# A Helical Isoleucine on CysO-cysteine Peptidase: A Binder Design Notebook

One isoleucine on a target helix, flanked by a glutamate and an arginine, gives this site its character: a greasy patch bordered by charge. The target is a CysO-cysteine peptidase from Chloroflexota, and the binder is a 64-residue miniprotein.

Target sequence: MGHLDPETEPLDLTVEGARRILAHVQAEWPLEACGLLGGIGRRVLAVYPTRNELASPVRYRVHPEDLIRVIQELERQGWELVGIYHSHPHGPPAPSATDVAEAYYPEAVYVIAAPVHGEWRLRAFRIASGAVREVPIRLVE

Starting binder sequence: MEKEKRYIFELGDKAFELTEEQVNMLMAIDGMPPPFKTGNIDKFLEDFKEKFPNIKIKPIKKEK

Predicted structure:
Amino acid sequence: MGHLDPETEPLDLTVEGARRILAHVQAEWPLEACGLLGGIGRRVLAVYPTRNELASPVRYRVHPEDLIRVIQELERQGWELVGIYHSHPHGPPAPSATDVAEAYYPEAVYVIAAPVHGEWRLRAFRIASGAVREVPIRLVE
Amino acid sequence: MEKEKRYIFELGDKAFELTEEQVNMLMAIDGMPPPFKTGNIDKFLEDFKEKFPNIKIKPIKKEK
């Protein structure tokens, strides 16, 4: 257990947390939605939907005030930033070149919500130094 | 540990106090290199002002 590769360790997301992400990204369609995932290690304890400052179907930027408030809330809770999510309303269900180039927080898991065969799906990735590795999402209680 | 500089971020009539580590997180999530990891603080402050004209950032001086 203690010698598992942290880069491939699953993201633990509750069913309720997944539903909250998916509800948010569907409500914002056809615009990209974005938000933050707080918790401990790879365990998500809270989903923080944020405004997309760009209001764009092909790009996202977490609204600066929302971002600051979540960072301070994480400190108050004694939590970490476990993940960052955004949607690709028209696919693909993987990080874009821009997503990779702008991924400066390798400690977090990047979660992409996108339609696959007409159904919204979540996929999680570690992005560091231009390299992308998919990690499993483990739905928990 | 509590010796790192802190910064005030002003948005309109609101003000937020962030540590250097929190500023690094904020910038990294915004898709920019974390300034207190790279050591290019002065360049960061100039670029930040251009990118976030509605946010004023000021270092907080420590009591001697």

That isoleucine is the target's Ile68, between Glu65 and Arg69. Nearby lie Leu67, Ile71 and Gln72, with Arg61, Tyr104 and Tyr105 in loops. Every structure and outcome below was computed by comparing a prediction model's interface scores, and nothing was measured. "Superior" and "inferior" therefore describe predicted binding only.

## The binder's strands beside Ile68

Trial 1 paired two swaps in strand 2, p.Phe16Gly and p.Leu18Val. It was far inferior by the score, so the starting design stayed the best design so far. Phe16 had covered the target's Ile68, Arg69 and Gln72, and Leu18 had touched Gln72. The model placed neither new residue confidently. Removing a large aromatic side chain probably cost contact area, though the pair was not separated.

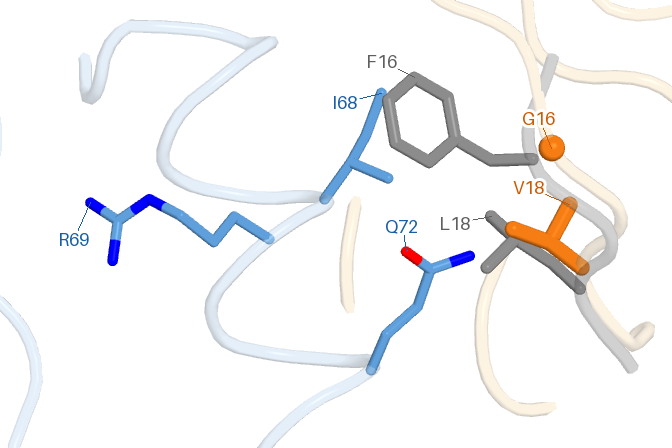
Close-up of p.Phe16Gly and p.Leu18Val, with old side chains gray, new ones orange, and the target's Ile68, Arg69 and Gln72 blue. Dashes in these pictures mark polar contacts in a single prediction; the text counts only contacts that most of the models share.

Trial 2 joined p.Leu11Lys in strand 1, p.Phe16Trp in strand 2 and p.Ile55Thr in a loop. It came out level by the score and was not carried forward. Lys11 exchanged contact with Glu65 for a salt bridge to Glu53 and contact with Pro64. Trp16 still covered Ile68 and gained Glu65, but lost Arg69 and Gln72, while Thr55 lost Pro64. Gains and losses may have offset each other.

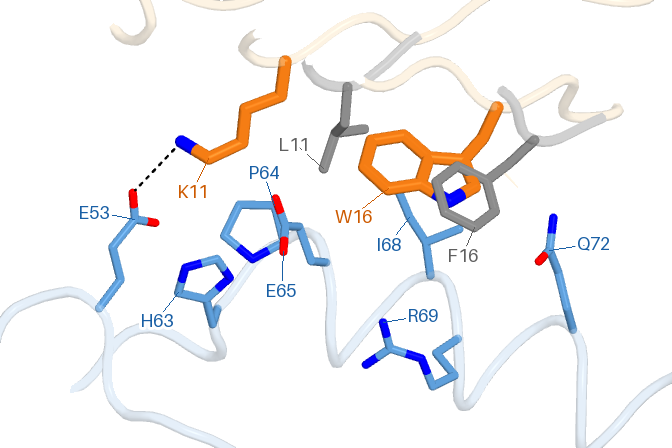
Close-up of p.Leu11Lys and p.Phe16Trp near the target's Glu53, Pro64, Glu65, Ile68, Arg69 and Gln72.

## Helix 1, its loop and the target's tyrosines

Trial 3 made a single loop swap, p.Met32Tyr. The result was level by the score, and Met32 was retained. Both side chains made only marginal contact with the target's Tyr104, which fits the lack of change.

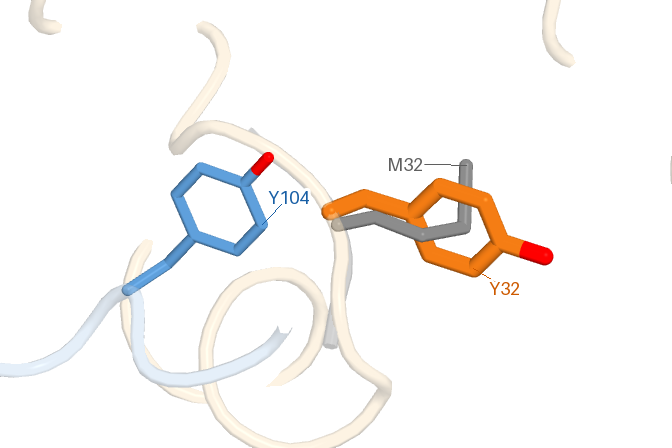
Close-up of p.Met32Tyr beside the target's Tyr104.

Trial 4 brought together p.Met25Gly in helix 1 and p.Lys37Leu in a loop. It was far inferior by the score and was set aside. Met25 had filled space against Ile71, Leu81 and Tyr105, while Lys37 had formed a salt bridge with Glu107. Neither replacement was placed confidently. Glycine has no side chain to fill that greasy space, a likely part of the loss, but the trial did not isolate it.

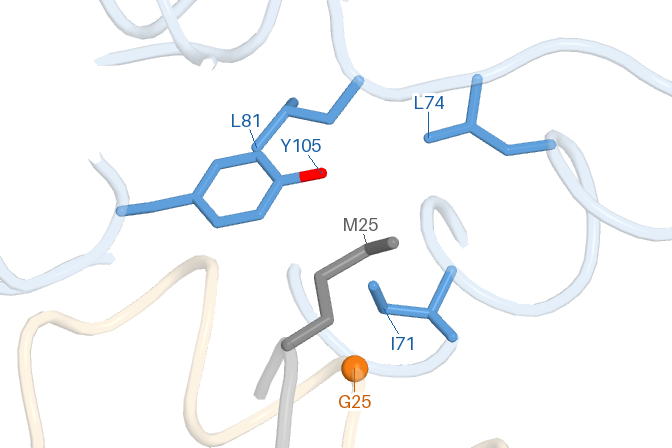
Close-up of p.Met25Gly near the target's Ile71, Leu74, Leu81 and Tyr105.

Trial 5 returned to the strands with p.Phe9Tyr and p.Lys14Trp. Together they were inferior by the score, and neither was kept. Phe9 had rested on Ile68. Lys14 had paired with Glu65, despite having Arg69's like charge close by. The new poses were uncertain, but losing the positive partner for Glu65 may have contributed.

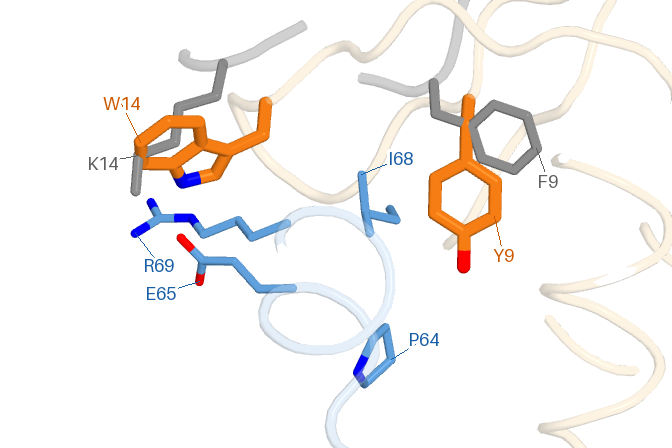
Close-up of p.Phe9Tyr and p.Lys14Trp near the target's Pro64, Glu65, Ile68 and Arg69.

Trial 6 tested p.Ile29Lys alone, in helix 1. It was far inferior by the score, and Ile29 stayed. This isoleucine had nestled against the target's Leu36, Leu67 and Leu81. Lys29 had no reliable predicted position; a charged side chain probably suits such a greasy pocket poorly.

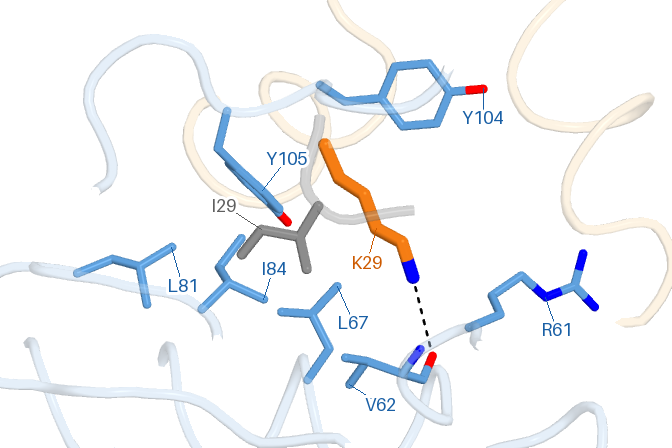
Close-up of p.Ile29Lys near the target's Arg61, Val62, Leu67, Leu81, Ile84, Tyr104 and Tyr105.

Trial 7 tested p.Asp30Met alone, also in helix 1. It was superior by the score and became the best design so far. Asp30 had held a salt bridge with Arg61; Met30 instead touched Pro64 and Leu67. Ile29 also gained Ile84 and Tyr105, though it lost Leu36, and Phe9 lost Ile68. Here, added greasy contact appears to have outweighed one charge pair.

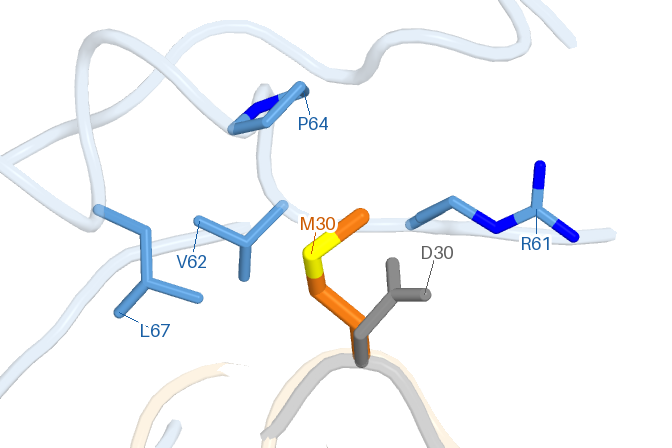
Close-up of p.Asp30Met near the target's Arg61, Val62, Pro64 and Leu67.

## Between the Arg61 edge and Glu65

Trial 8, built on Met30, combined two loop swaps, p.Met32Glu and p.Phe52Gln. It was inferior by the score and went no further. Glu32 kept the same faint contact with Tyr104 that Met32 had. Phe52 had lain against Arg61, whereas Gln52 scarcely reached it. The smaller, polar side chain may have covered Arg61 less well, although both swaps were present.

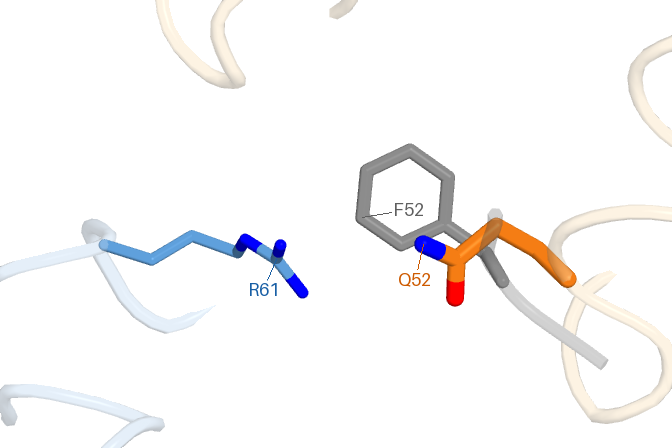
Close-up of p.Phe52Gln beside the target's Arg61.

Trial 9 paired p.Leu11Ile in strand 1 with p.Met32Phe in the loop. The pair was superior by the score, and both swaps joined Met30 in the best design so far. Ile11 kept Leu11's contacts with Pro64 and Glu65. Phe32 grazed Arg61 as well as Tyr104, while Leu26 lost Ile71. These small changes do not clearly explain the gain or show which swap produced it.

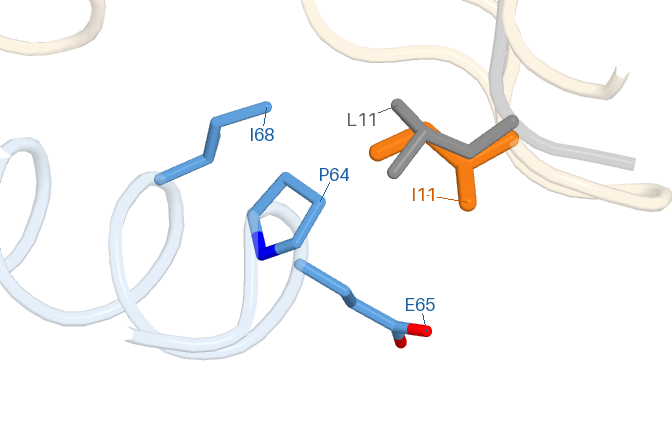
Close-up of p.Leu11Ile near the target's Pro64, Glu65 and Ile68.

Trial 10 combined p.Lys14Phe and p.Glu17Asp in strand 2 with p.Phe52Ile in a loop. It was far inferior by the score, and all three were dropped. Phe14 lost the salt bridge to Glu65, Asp17 lost the backbone hydrogen bond to Gln72, and Ile52 lost Arg61. Several contacts disappeared together, so the blame cannot be divided.

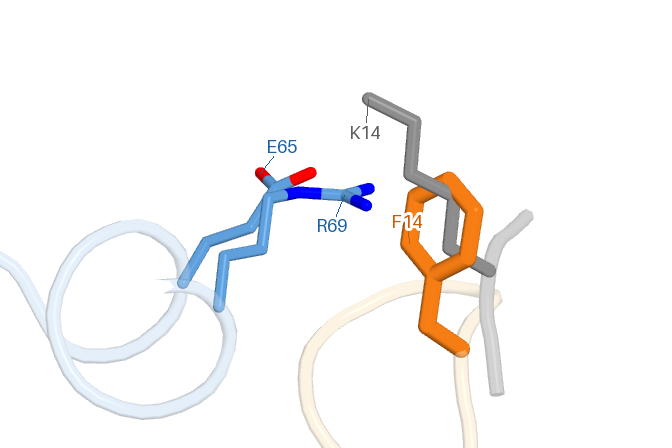
Close-up of p.Lys14Phe near the target's Glu65 and Arg69.

Trial 11 changed strand 1 through p.Ile11Thr and helix 1 through p.Met25Leu and p.Met30Ser. It was inferior by the score, leaving the best design so far unchanged. Thr11 only grazed Glu65, and Leu25 lost Leu81. Met30 had touched Arg61, Pro64 and Leu67 and made a backbone hydrogen bond to Arg61; Ser30 kept only faint contact with Arg61 and Leu67. Less greasy surface is a plausible shared cause.

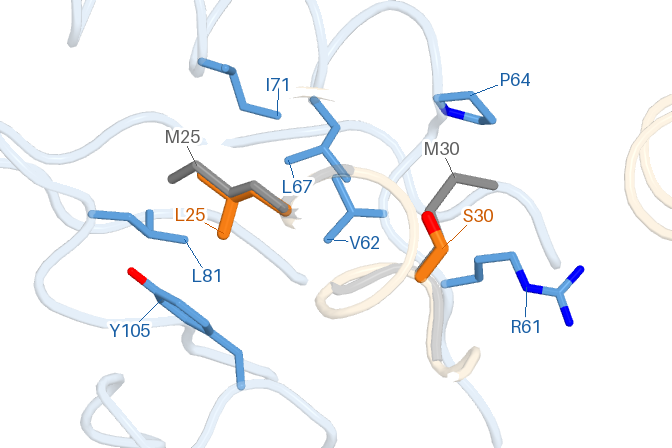
Close-up of p.Met25Leu and p.Met30Ser near the target's Arg61, Val62, Pro64, Leu67, Ile71, Leu81 and Tyr105.

Trial 12 made one loop swap, p.Lys37Ile. It was level by the score, and Lys37 remained. The salt bridge to Glu107 vanished with no steady contact in its place, suggesting that this charge pair added little to the prediction.

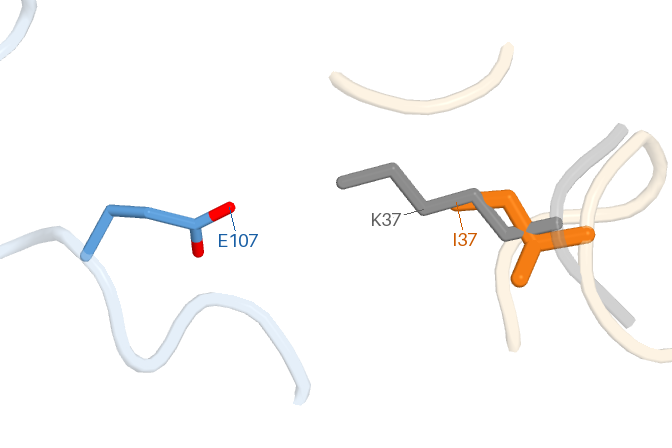
Close-up of p.Lys37Ile beside the target's Glu107.

Trial 13 joined p.Glu17Asp in strand 2 to p.Met25Phe and p.Ile29Leu in helix 1. It was far inferior by the score and was rejected. Phe25 and Leu29 retained their predecessors' listed contacts, but Asp17 again lost the backbone hydrogen bond to Gln72. That loss may have mattered, though the contacts do not settle the cause.

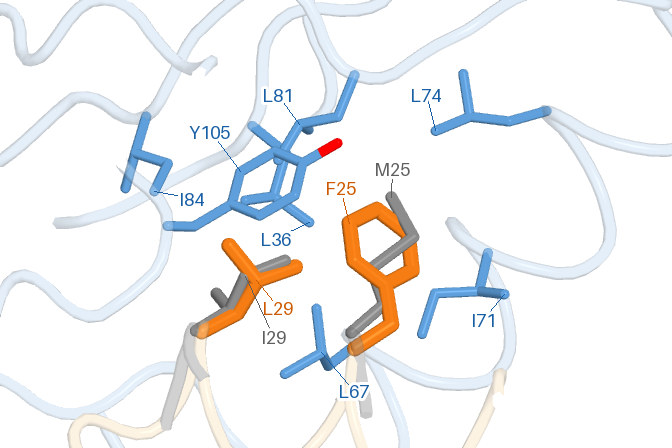
Close-up of p.Met25Phe and p.Ile29Leu near the target's Leu36, Leu67, Ile71, Leu74, Leu81, Ile84 and Tyr105.

## The Ile68 helix and the outer loops

Trial 14 placed p.Phe16Tyr in strand 2 alongside p.Met25Phe and p.Leu26Phe in helix 1. It was inferior by the score, and none was adopted. Tyr16 gained hydrogen bonds to Glu65 and Arg69 plus contact with Gln72, and Phe26 gained Pro64 and Ile71. Elsewhere, Ile11 lost Pro64, Lys14 lost contact with Glu65, and Leu18 lost Ile68. The new contacts alone would not have foretold this result.

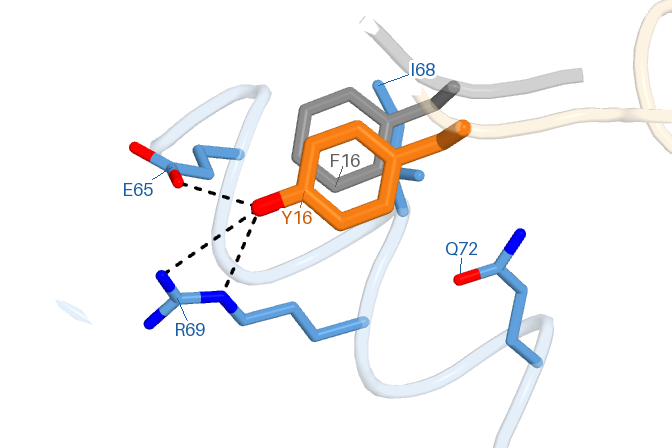
Close-up of p.Phe16Tyr near the target's Glu65, Ile68, Arg69 and Gln72.

Trial 15 combined p.Gln22Lys and p.Leu26Ile in helix 1 with p.Pro33Met in a loop. It was level by the score, so the best design so far stood. Lys22 replaced a hydrogen bond to Glu75 with a salt bridge and still touched Ile71. Ile26 gained Ile71, and Met33 stayed on Tyr104. Similar chemistry at each position may explain the even result.

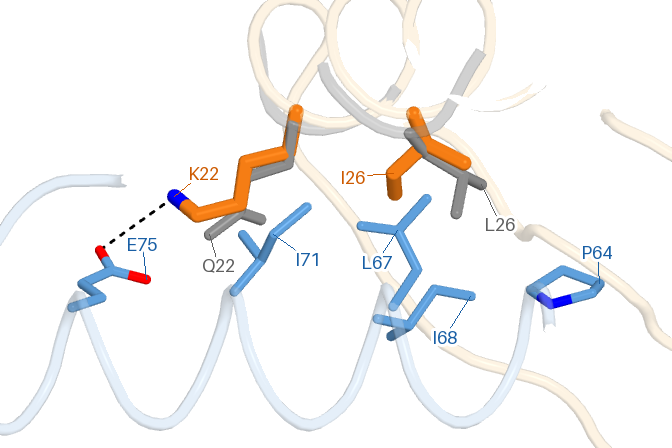
Close-up of p.Gln22Lys and p.Leu26Ile near the target's Pro64, Leu67, Ile68, Ile71 and Glu75.

Trial 16 grouped p.Phe16Tyr and p.Leu18Phe in strand 2 with p.Leu26Val in helix 1. It was far inferior by the score and was discarded. Tyr16 lost Glu65 and Arg69 while gaining Gln72, Phe18 gained Ile71, and Val26 lost Ile68. Lys14 also lost its pairing with Glu65. Smaller Val26 may have left a gap, but no swap was isolated.

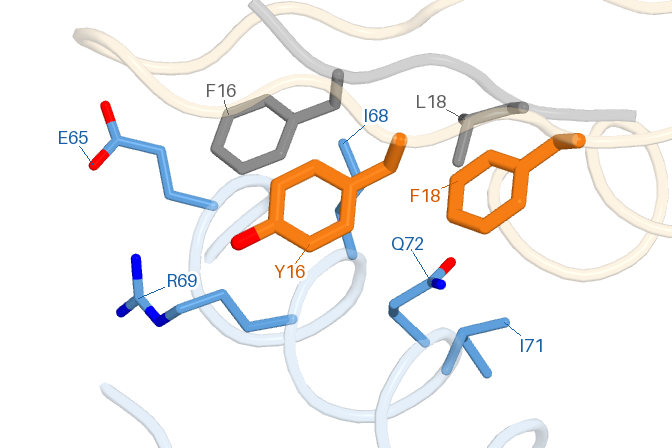
Close-up of p.Phe16Tyr and p.Leu18Phe near the target's Glu65, Ile68, Arg69, Ile71 and Gln72.

Trial 17 tested p.Lys61Gly in the binder's tail loop. It was level by the score and was not carried forward. Neither residue had steady target contact, consistent with no change.

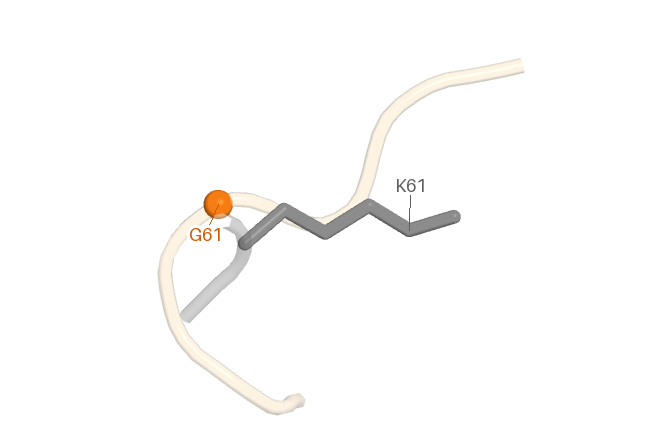
Close-up of p.Lys61Gly, with no target residue close enough to be drawn.

Trial 18 united p.Leu26Phe and p.Ala28Met in helix 1 with p.Ile60Leu in a loop. It was superior by the score, and all three entered the best design so far. Phe26 added Pro64 to Leu67 and Ile68, while Met28 kept Tyr104 and Tyr105. Leu60, like Ile60, made no steady contact. Larger greasy side chains on helix 1 may have helped, but their shares are unknown.

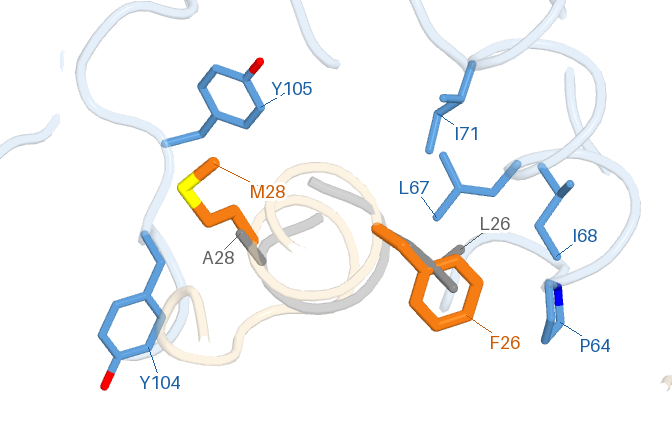
Close-up of p.Leu26Phe and p.Ala28Met near the target's Pro64, Leu67, Ile68, Ile71, Tyr104 and Tyr105.

Trial 19 paired p.Lys51Tyr in helix 2 with p.Phe52Tyr in the adjoining loop. It was inferior by the score, and both were refused. Lys51's backbone hydrogen bond to Arg61 was lost, and Tyr52 only brushed Arg61 and Glu53. Weaker engagement of Arg61 is a reasonable, unseparated explanation.

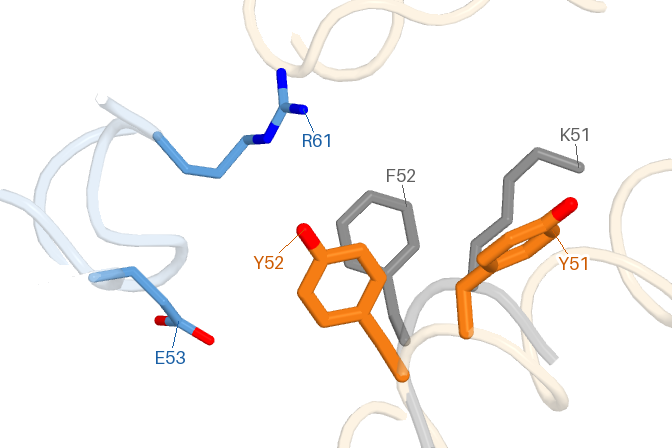
Close-up of p.Lys51Tyr and p.Phe52Tyr near the target's Glu53 and Arg61.

The overall best was therefore the design from trial 18, carrying Ile11, Phe26, Met28, Met30, Phe32 and Leu60. It was far superior to the start by the score, with a confidently predicted interface.

Final binder sequence: MEKEKRYIFEIGDKAFELTEEQVNMFMMIMGFPPPFKTGNIDKFLEDFKEKFPNIKIKPLKKEK

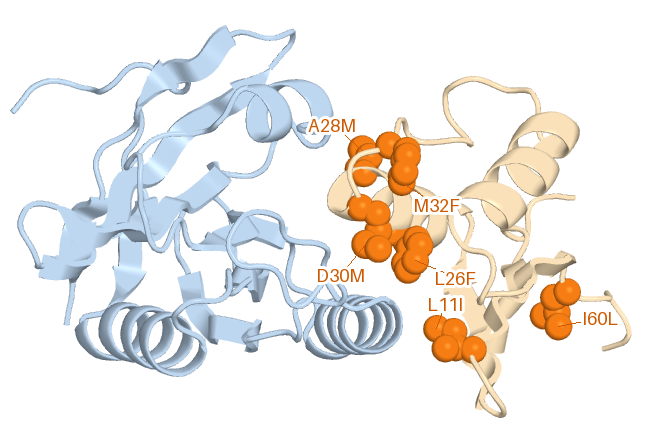
The whole final complex, with the target pale blue, the binder pale orange, and side chains that differ from the start as orange spheres.

## What this target wants from a binder

The predictions favor a greasy helix 1 against Leu67, Ile68, Ile71, Leu81 and the two tyrosines. The clearest evidence comes from single swaps: position 29 needs a greasy side chain rather than lysine, and position 30 favored methionine over aspartate. Methionine at 25 and 28 and phenylalanine at 26 fit this pattern, but their effects were never isolated, and Phe26 also appeared in a losing combination.

On the strands, Phe16 remains the safest choice over Ile68. Tryptophan was tolerated in one combination, while glycine and tyrosine appeared only in losing ones. Lys14 suits Glu65, and Glu17 is worth keeping for its backbone bond to Gln72, though neither was tested alone. Isoleucine at 11 is favored with similar caution.

Near Arg61, keep Phe52: glutamine, isoleucine and tyrosine all accompanied losses. Avoid burying charge at 29 or trimming several greasy contacts at once. Lys37's salt bridge appears dispensable, and position 61 offers freedom to vary.